# Editing a helical minibinder against a bacterial cytochrome c

This site on a cytochrome c from the Bacteroidota/Chlorobiota group mixes aromatic, aliphatic and methionine side chains with charges of both signs. A binder must cover the nonpolar surface without leaving polar groups buried and unpaired. All structures and binding outcomes described here were computed from models of the complex, not measured.

Target sequence: MTGGLSEFELENGIGPVKQKLELGPIDLKLVKKGEEIFNTKCVACHKLDERYVGPAQRDVIKRRTPEFIMNMMLNPQEMQEKHPVVKKLLAEYMTQMTNQNLSFDDARALLEYFREVGK

Starting binder sequence: SRAEQRATLRRMEAKMDALQARIEARRAARGEDGGDEEDLDLEEALFFIIIMYINYVINIAKQ

The 63-residue binder met the target through two helices. Its first helix lay against target L48, Y52 and Y93, while its second made most of the contacts, running from an acidic stretch near target R63 into a largely hydrophobic segment. Each variant was compared with its parent, the best design at that point.

## 1. E44D and M52F

Together, E44D and M52F left predicted binding about the same. In the second helix, binder D44 kept the salt bridges to target R63 and R64, and F52 reached beyond target M97 to M72, P76, Q80 and L90. The wider contact brought no net benefit, and the starting design remained the parent.

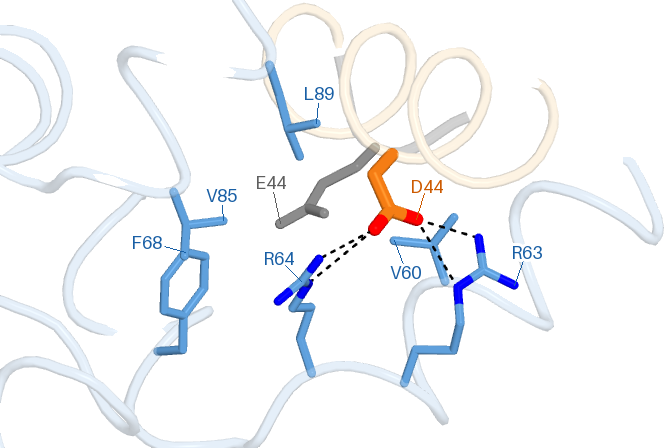
E44D near target R63 and R64, with the old side chain gray, the new one orange and target residues blue. Throughout, dashed lines are the polar contacts of just the one model drawn; the text follows the consensus of the predictions, so the two can differ.

## 2. E44D

E44D alone was predicted to improve binding and was carried forward. The shorter acid stopped packing against target V60 and L89 but still paired with R63 and R64, while binder R27 gained a salt bridge to target D59. Aspartate may have let the helices settle more favorably. By comparison, M52F appeared to have offset this benefit in variant 1.

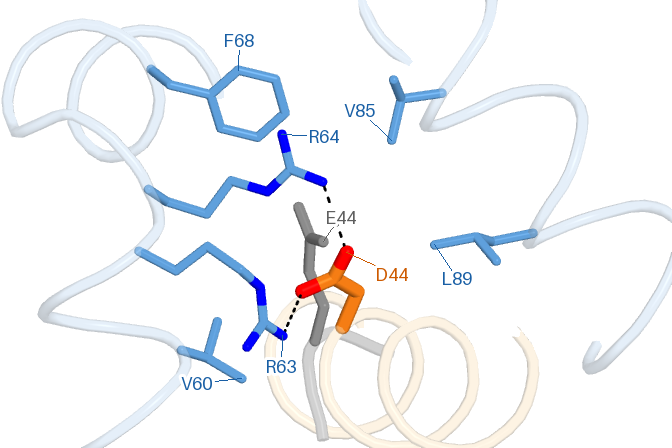
E44D among target V60, R63, R64 and L89.

## 3. K15N

The K15N variant was predicted to bind more weakly. This first-helix lysine had rested on target M94, whereas asparagine touched target Y93 and hydrogen-bonded to its backbone. Binder R27 also lost its contacts, which may have outweighed the new bond.

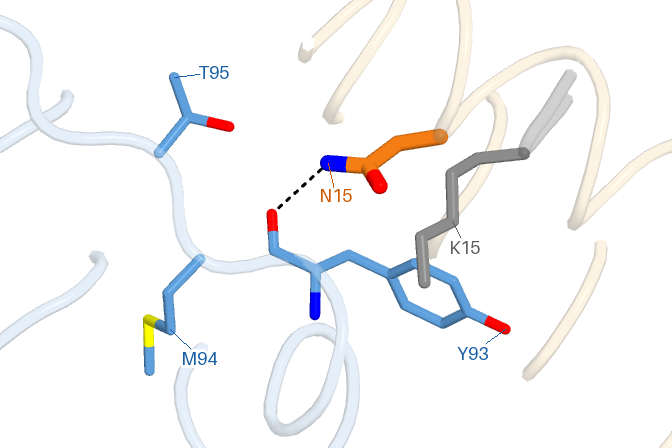
K15N beside target Y93, M94 and T95.

## 4. N55M

Predicted binding was weaker with N55M. Late in the second helix, binder N55 had hydrogen-bonded to the backbone of target M73 and Q100. Methionine lay against the same residues without those bonds, suggesting that nonpolar contact could not replace the amide.

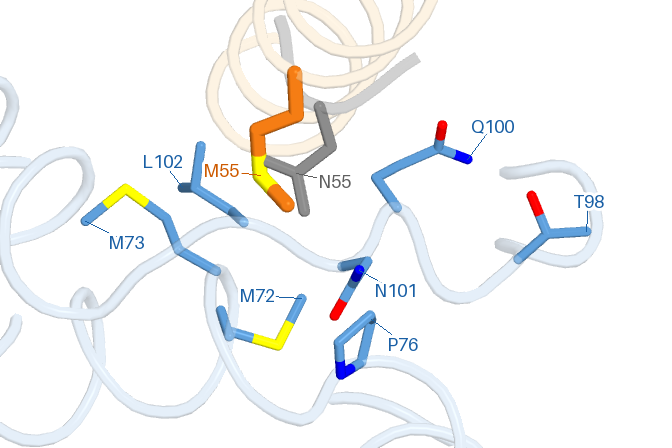
N55M near target M73, Q100 and L102.

## 5. E13S and R27L

E13S with R27L was predicted to impair binding. Binder position 13 exchanged a glancing contact with target Y52 for packing against K47. Binder R27 had lain on target A56 and paired with D59, but leucine found no lasting partner. The lost charge pair was a plausible cause, although neither edit was tested alone.

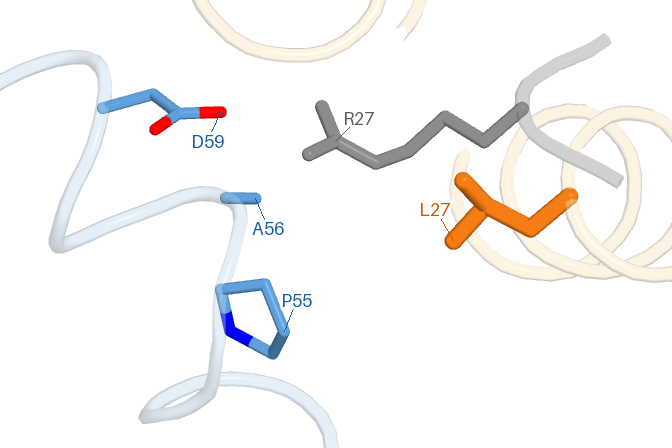
R27L near target P55, A56 and D59.

## 6. R6Q

R6Q made little difference to predicted binding and was not kept. Near the binder's N terminus, neither side chain consistently reached the target.

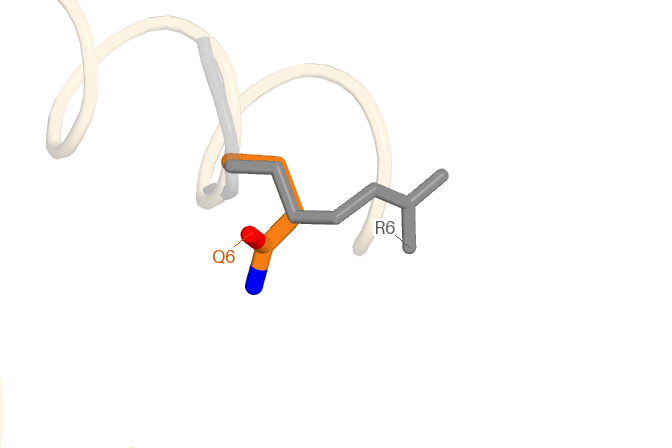
R6Q, with no target residue close enough to draw.

## 7. E38L and I51L

The variant carrying E38L and I51L was predicted to bind more weakly. Binder E38 had only grazed target Y93, and L38 made no persistent contact. At binder position 51, leucine retained target M73 but traded M72 for F114. Side-chain branching may have mattered there, but the paired edits left the cause unresolved.

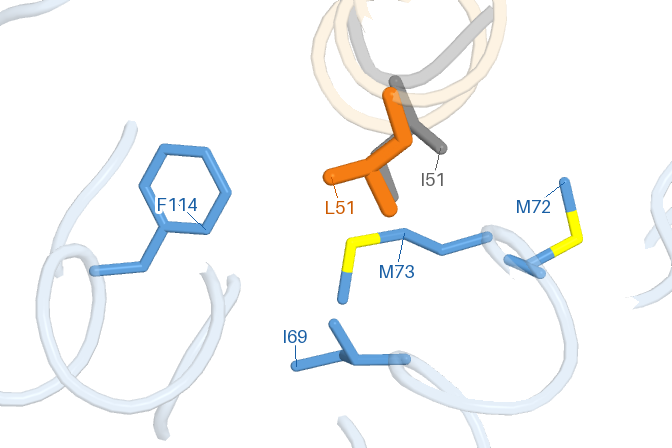
I51L among target I69, M72, M73 and F114.

## 8. D41A and F47Q

Predicted binding was much weaker with D41A and F47Q. Alanine gave up the salt bridge to target K88 and the contact with L89. Binder F47 had nestled among target V60, I61, I69 and F114, of which glutamine reached only V60. Vacating this hydrophobic pocket probably contributed, as may the missing charge.

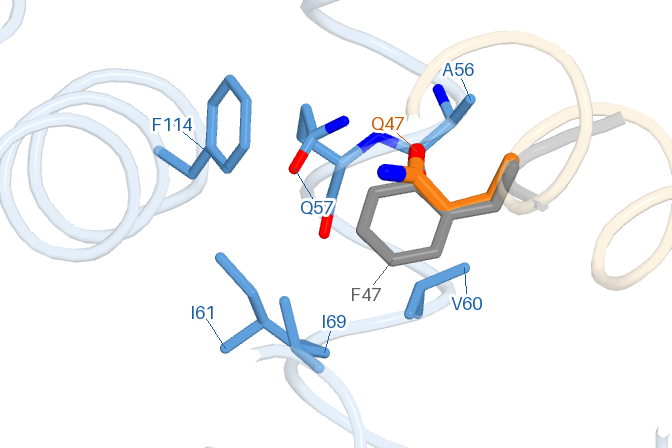
F47Q near target V60, I61, I69 and F114.

## 9. E43R and F48Y

Combining E43R with F48Y was predicted to impair binding. The charge reversal switched the salt-bridge partner from target R63 to D59 and lost a backbone hydrogen bond with Q57. Tyrosine kept target F68, M72 and L89 but exchanged V85 and V86 for M94. Its hydroxyl may have suited this nonpolar patch poorly, though either edit could have been responsible.

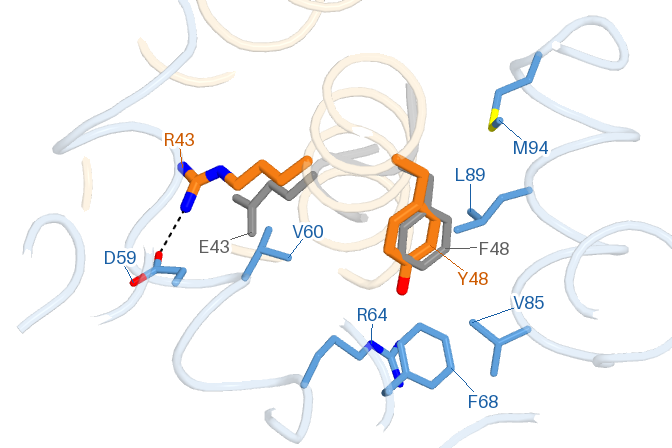
F48Y and E43R near target D59, F68, V85 and L89.

## 10. I58V and K62R

With I58V and K62R, the design was predicted to bind more tightly, and it became the parent. Near the binder's C terminus, the smaller valine kept target L102 but released I37 and K41. Binder R62 formed a salt bridge with target D106, where lysine had lacked a stable partner. That pairing offered a likely explanation, but the edits were not separated.

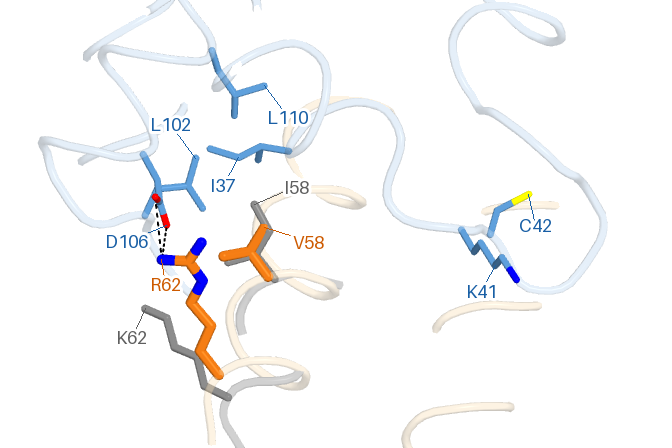
I58V and K62R near target I37, K41, L102 and D106.

## 11. D44A

D44A was predicted to impair binding severely. The salt bridges to target R63 and R64 disappeared, leaving alanine in only faint contact with V60, R63 and L89. Since glutamate and aspartate had both engaged these arginines, this single edit pointed to the carboxylate as the important feature.

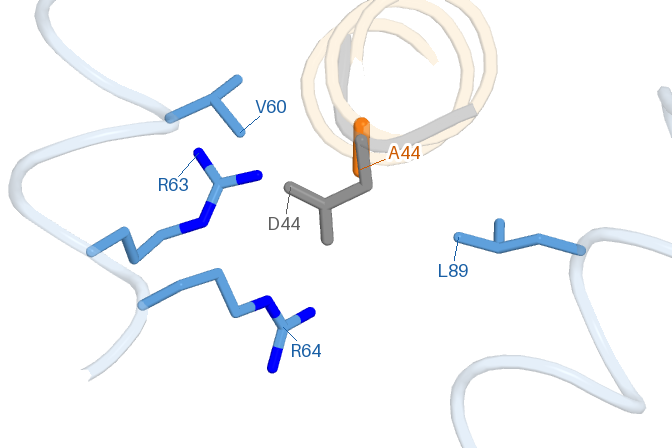
D44A beside target V60, R63, R64 and L89.

## 12. E38R and N55I

E38R together with N55I gave far weaker predicted binding. Binder R38 did not hold even the marginal contact that glutamate had made with target Y93. Isoleucine, like methionine earlier, touched target M73, Q100 and L102 without the backbone hydrogen bonds, making position 55 the likelier source of the loss.

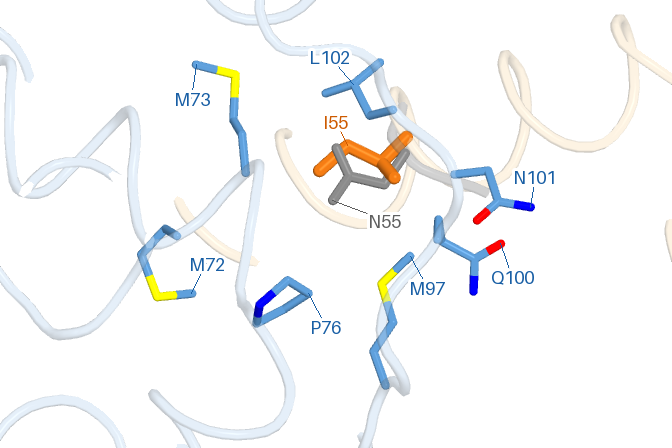
N55I near target M73, Q100 and L102.

## 13. F47Y and F48Q

The F47Y and F48Q variant was predicted to bind far more weakly. Binder Y47 left the hydrophobic pocket for target D59 and R63, hydrogen-bonding to D59. Binder Q48 retained target L89 but lost F68, M72 and V85. Added polarity appeared to undo the packing of both neighboring rings, with each edit's share unknown.

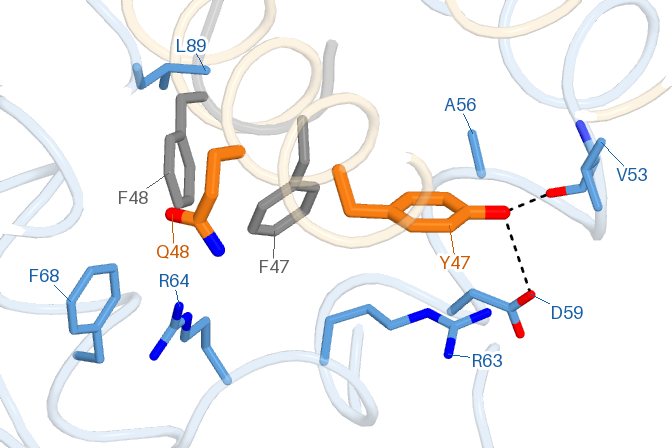
F47Y and F48Q near target D59, R63, F68 and L89.

## 14. E37Q

Predicted binding was essentially unchanged by E37Q, and the parent was retained. The salt bridge from binder E37 to target K88 dwindled to a slight touch. This pair, early in the second helix, apparently contributed much less than the pairing at binder D44.

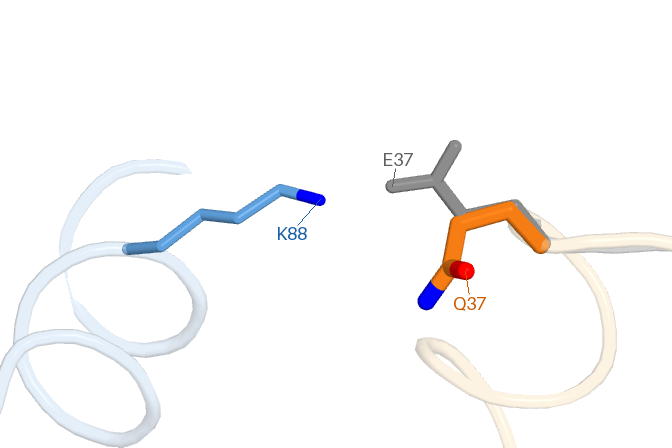
E37Q beside target K88.

## 15. E13D and M52A

E13D with M52A was predicted to bind about as well as the parent and was not adopted. Binder E13 had touched target C42 and V43 and bonded to the backbone of V43 and A44, whereas aspartate paired with target R51. Binder A52 kept target M97 but lost M72 and P76. Either the lost contacts mattered little or new ones compensated.

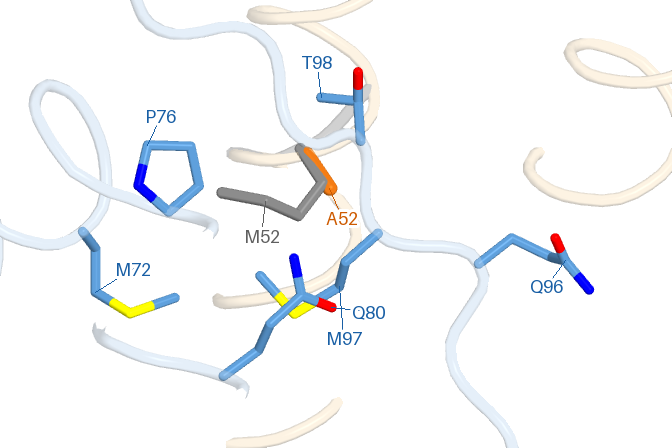
M52A near target M72, P76 and M97.

## 16. L9F and D17E

L9F and D17E together weakened predicted binding. In the first helix, phenylalanine failed to keep leucine's contact with target V43. Glutamate lost aspartate's salt bridge to target R51 and hydrogen bond to Y52. Both edits preserved chemical character, so poorer fit of one or both larger side chains was a reasonable inference.

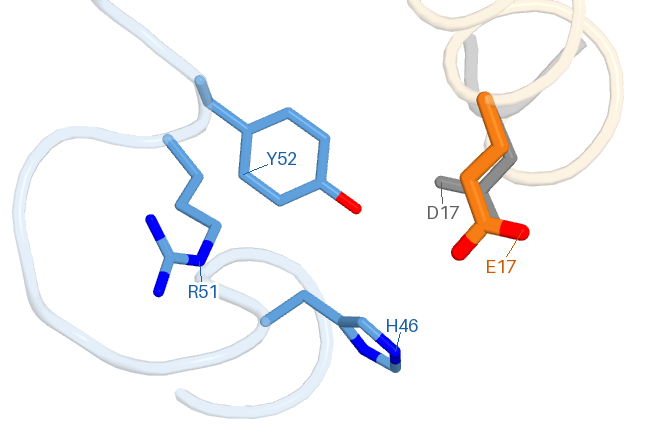
D17E near target H46, R51 and Y52.

## 17. E43S and N55L

E43S with N55L was predicted to impair binding greatly. Serine lost glutamate's salt bridge to target R63 and its backbone hydrogen bond with Q57. Leucine sat against target M73, Q100 and L102 without asparagine's hydrogen bonds. The two losses may have compounded each other.

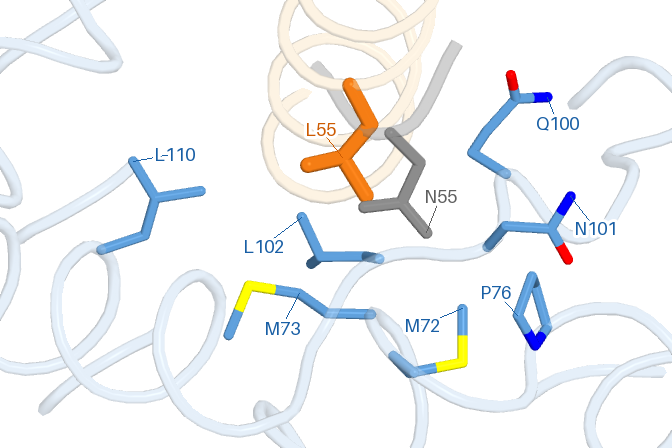
N55L near target M73, Q100 and L102.

## The final design and the target's preferences

The best design was variant 10, carrying E44D, I58V and K62R. It was predicted to bind much more tightly than the starting design, and its interface was modelled with confidence.

Final binder sequence: SRAEQRATLRRMEAKMDALQARIEARRAARGEDGGDEEDLDLEDALFFIIIMYINYVVNIARQ

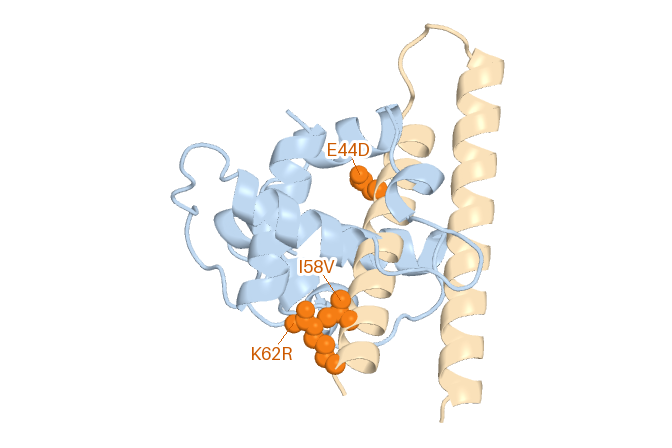
The final complex, with the target pale blue, the binder pale orange and the side chains changed by E44D, I58V and K62R as orange spheres.

The predictions favored a second helix with a hydrophobic center and matched polar groups on either side. In the center, they favored binder F47 against target V60, I61, I69 and F114, F48 against target F68, M72, V85 and L89, and I51 against target M72 and M73, although this evidence came from paired edits.

Single edits gave the clearest preferences: an acid, preferably aspartate, at binder position 44 facing target R63 and R64, and asparagine at position 55 bonding to the target backbone. More tentatively, the predictions favored binder R62 opposite target D106, in combination with binder V58, and retention of binder D17, R27 and E43 opposite target R51, D59 and R63, respectively.

They disfavored removing the charge at binder position 44, placing hydrophobic residues at 55, adding polarity at 47 and 48, and replacing K15 with asparagine. Binder positions 6 and 37 tolerated glutamine, and extra bulk at 52 brought no predicted gain despite touching more of the target.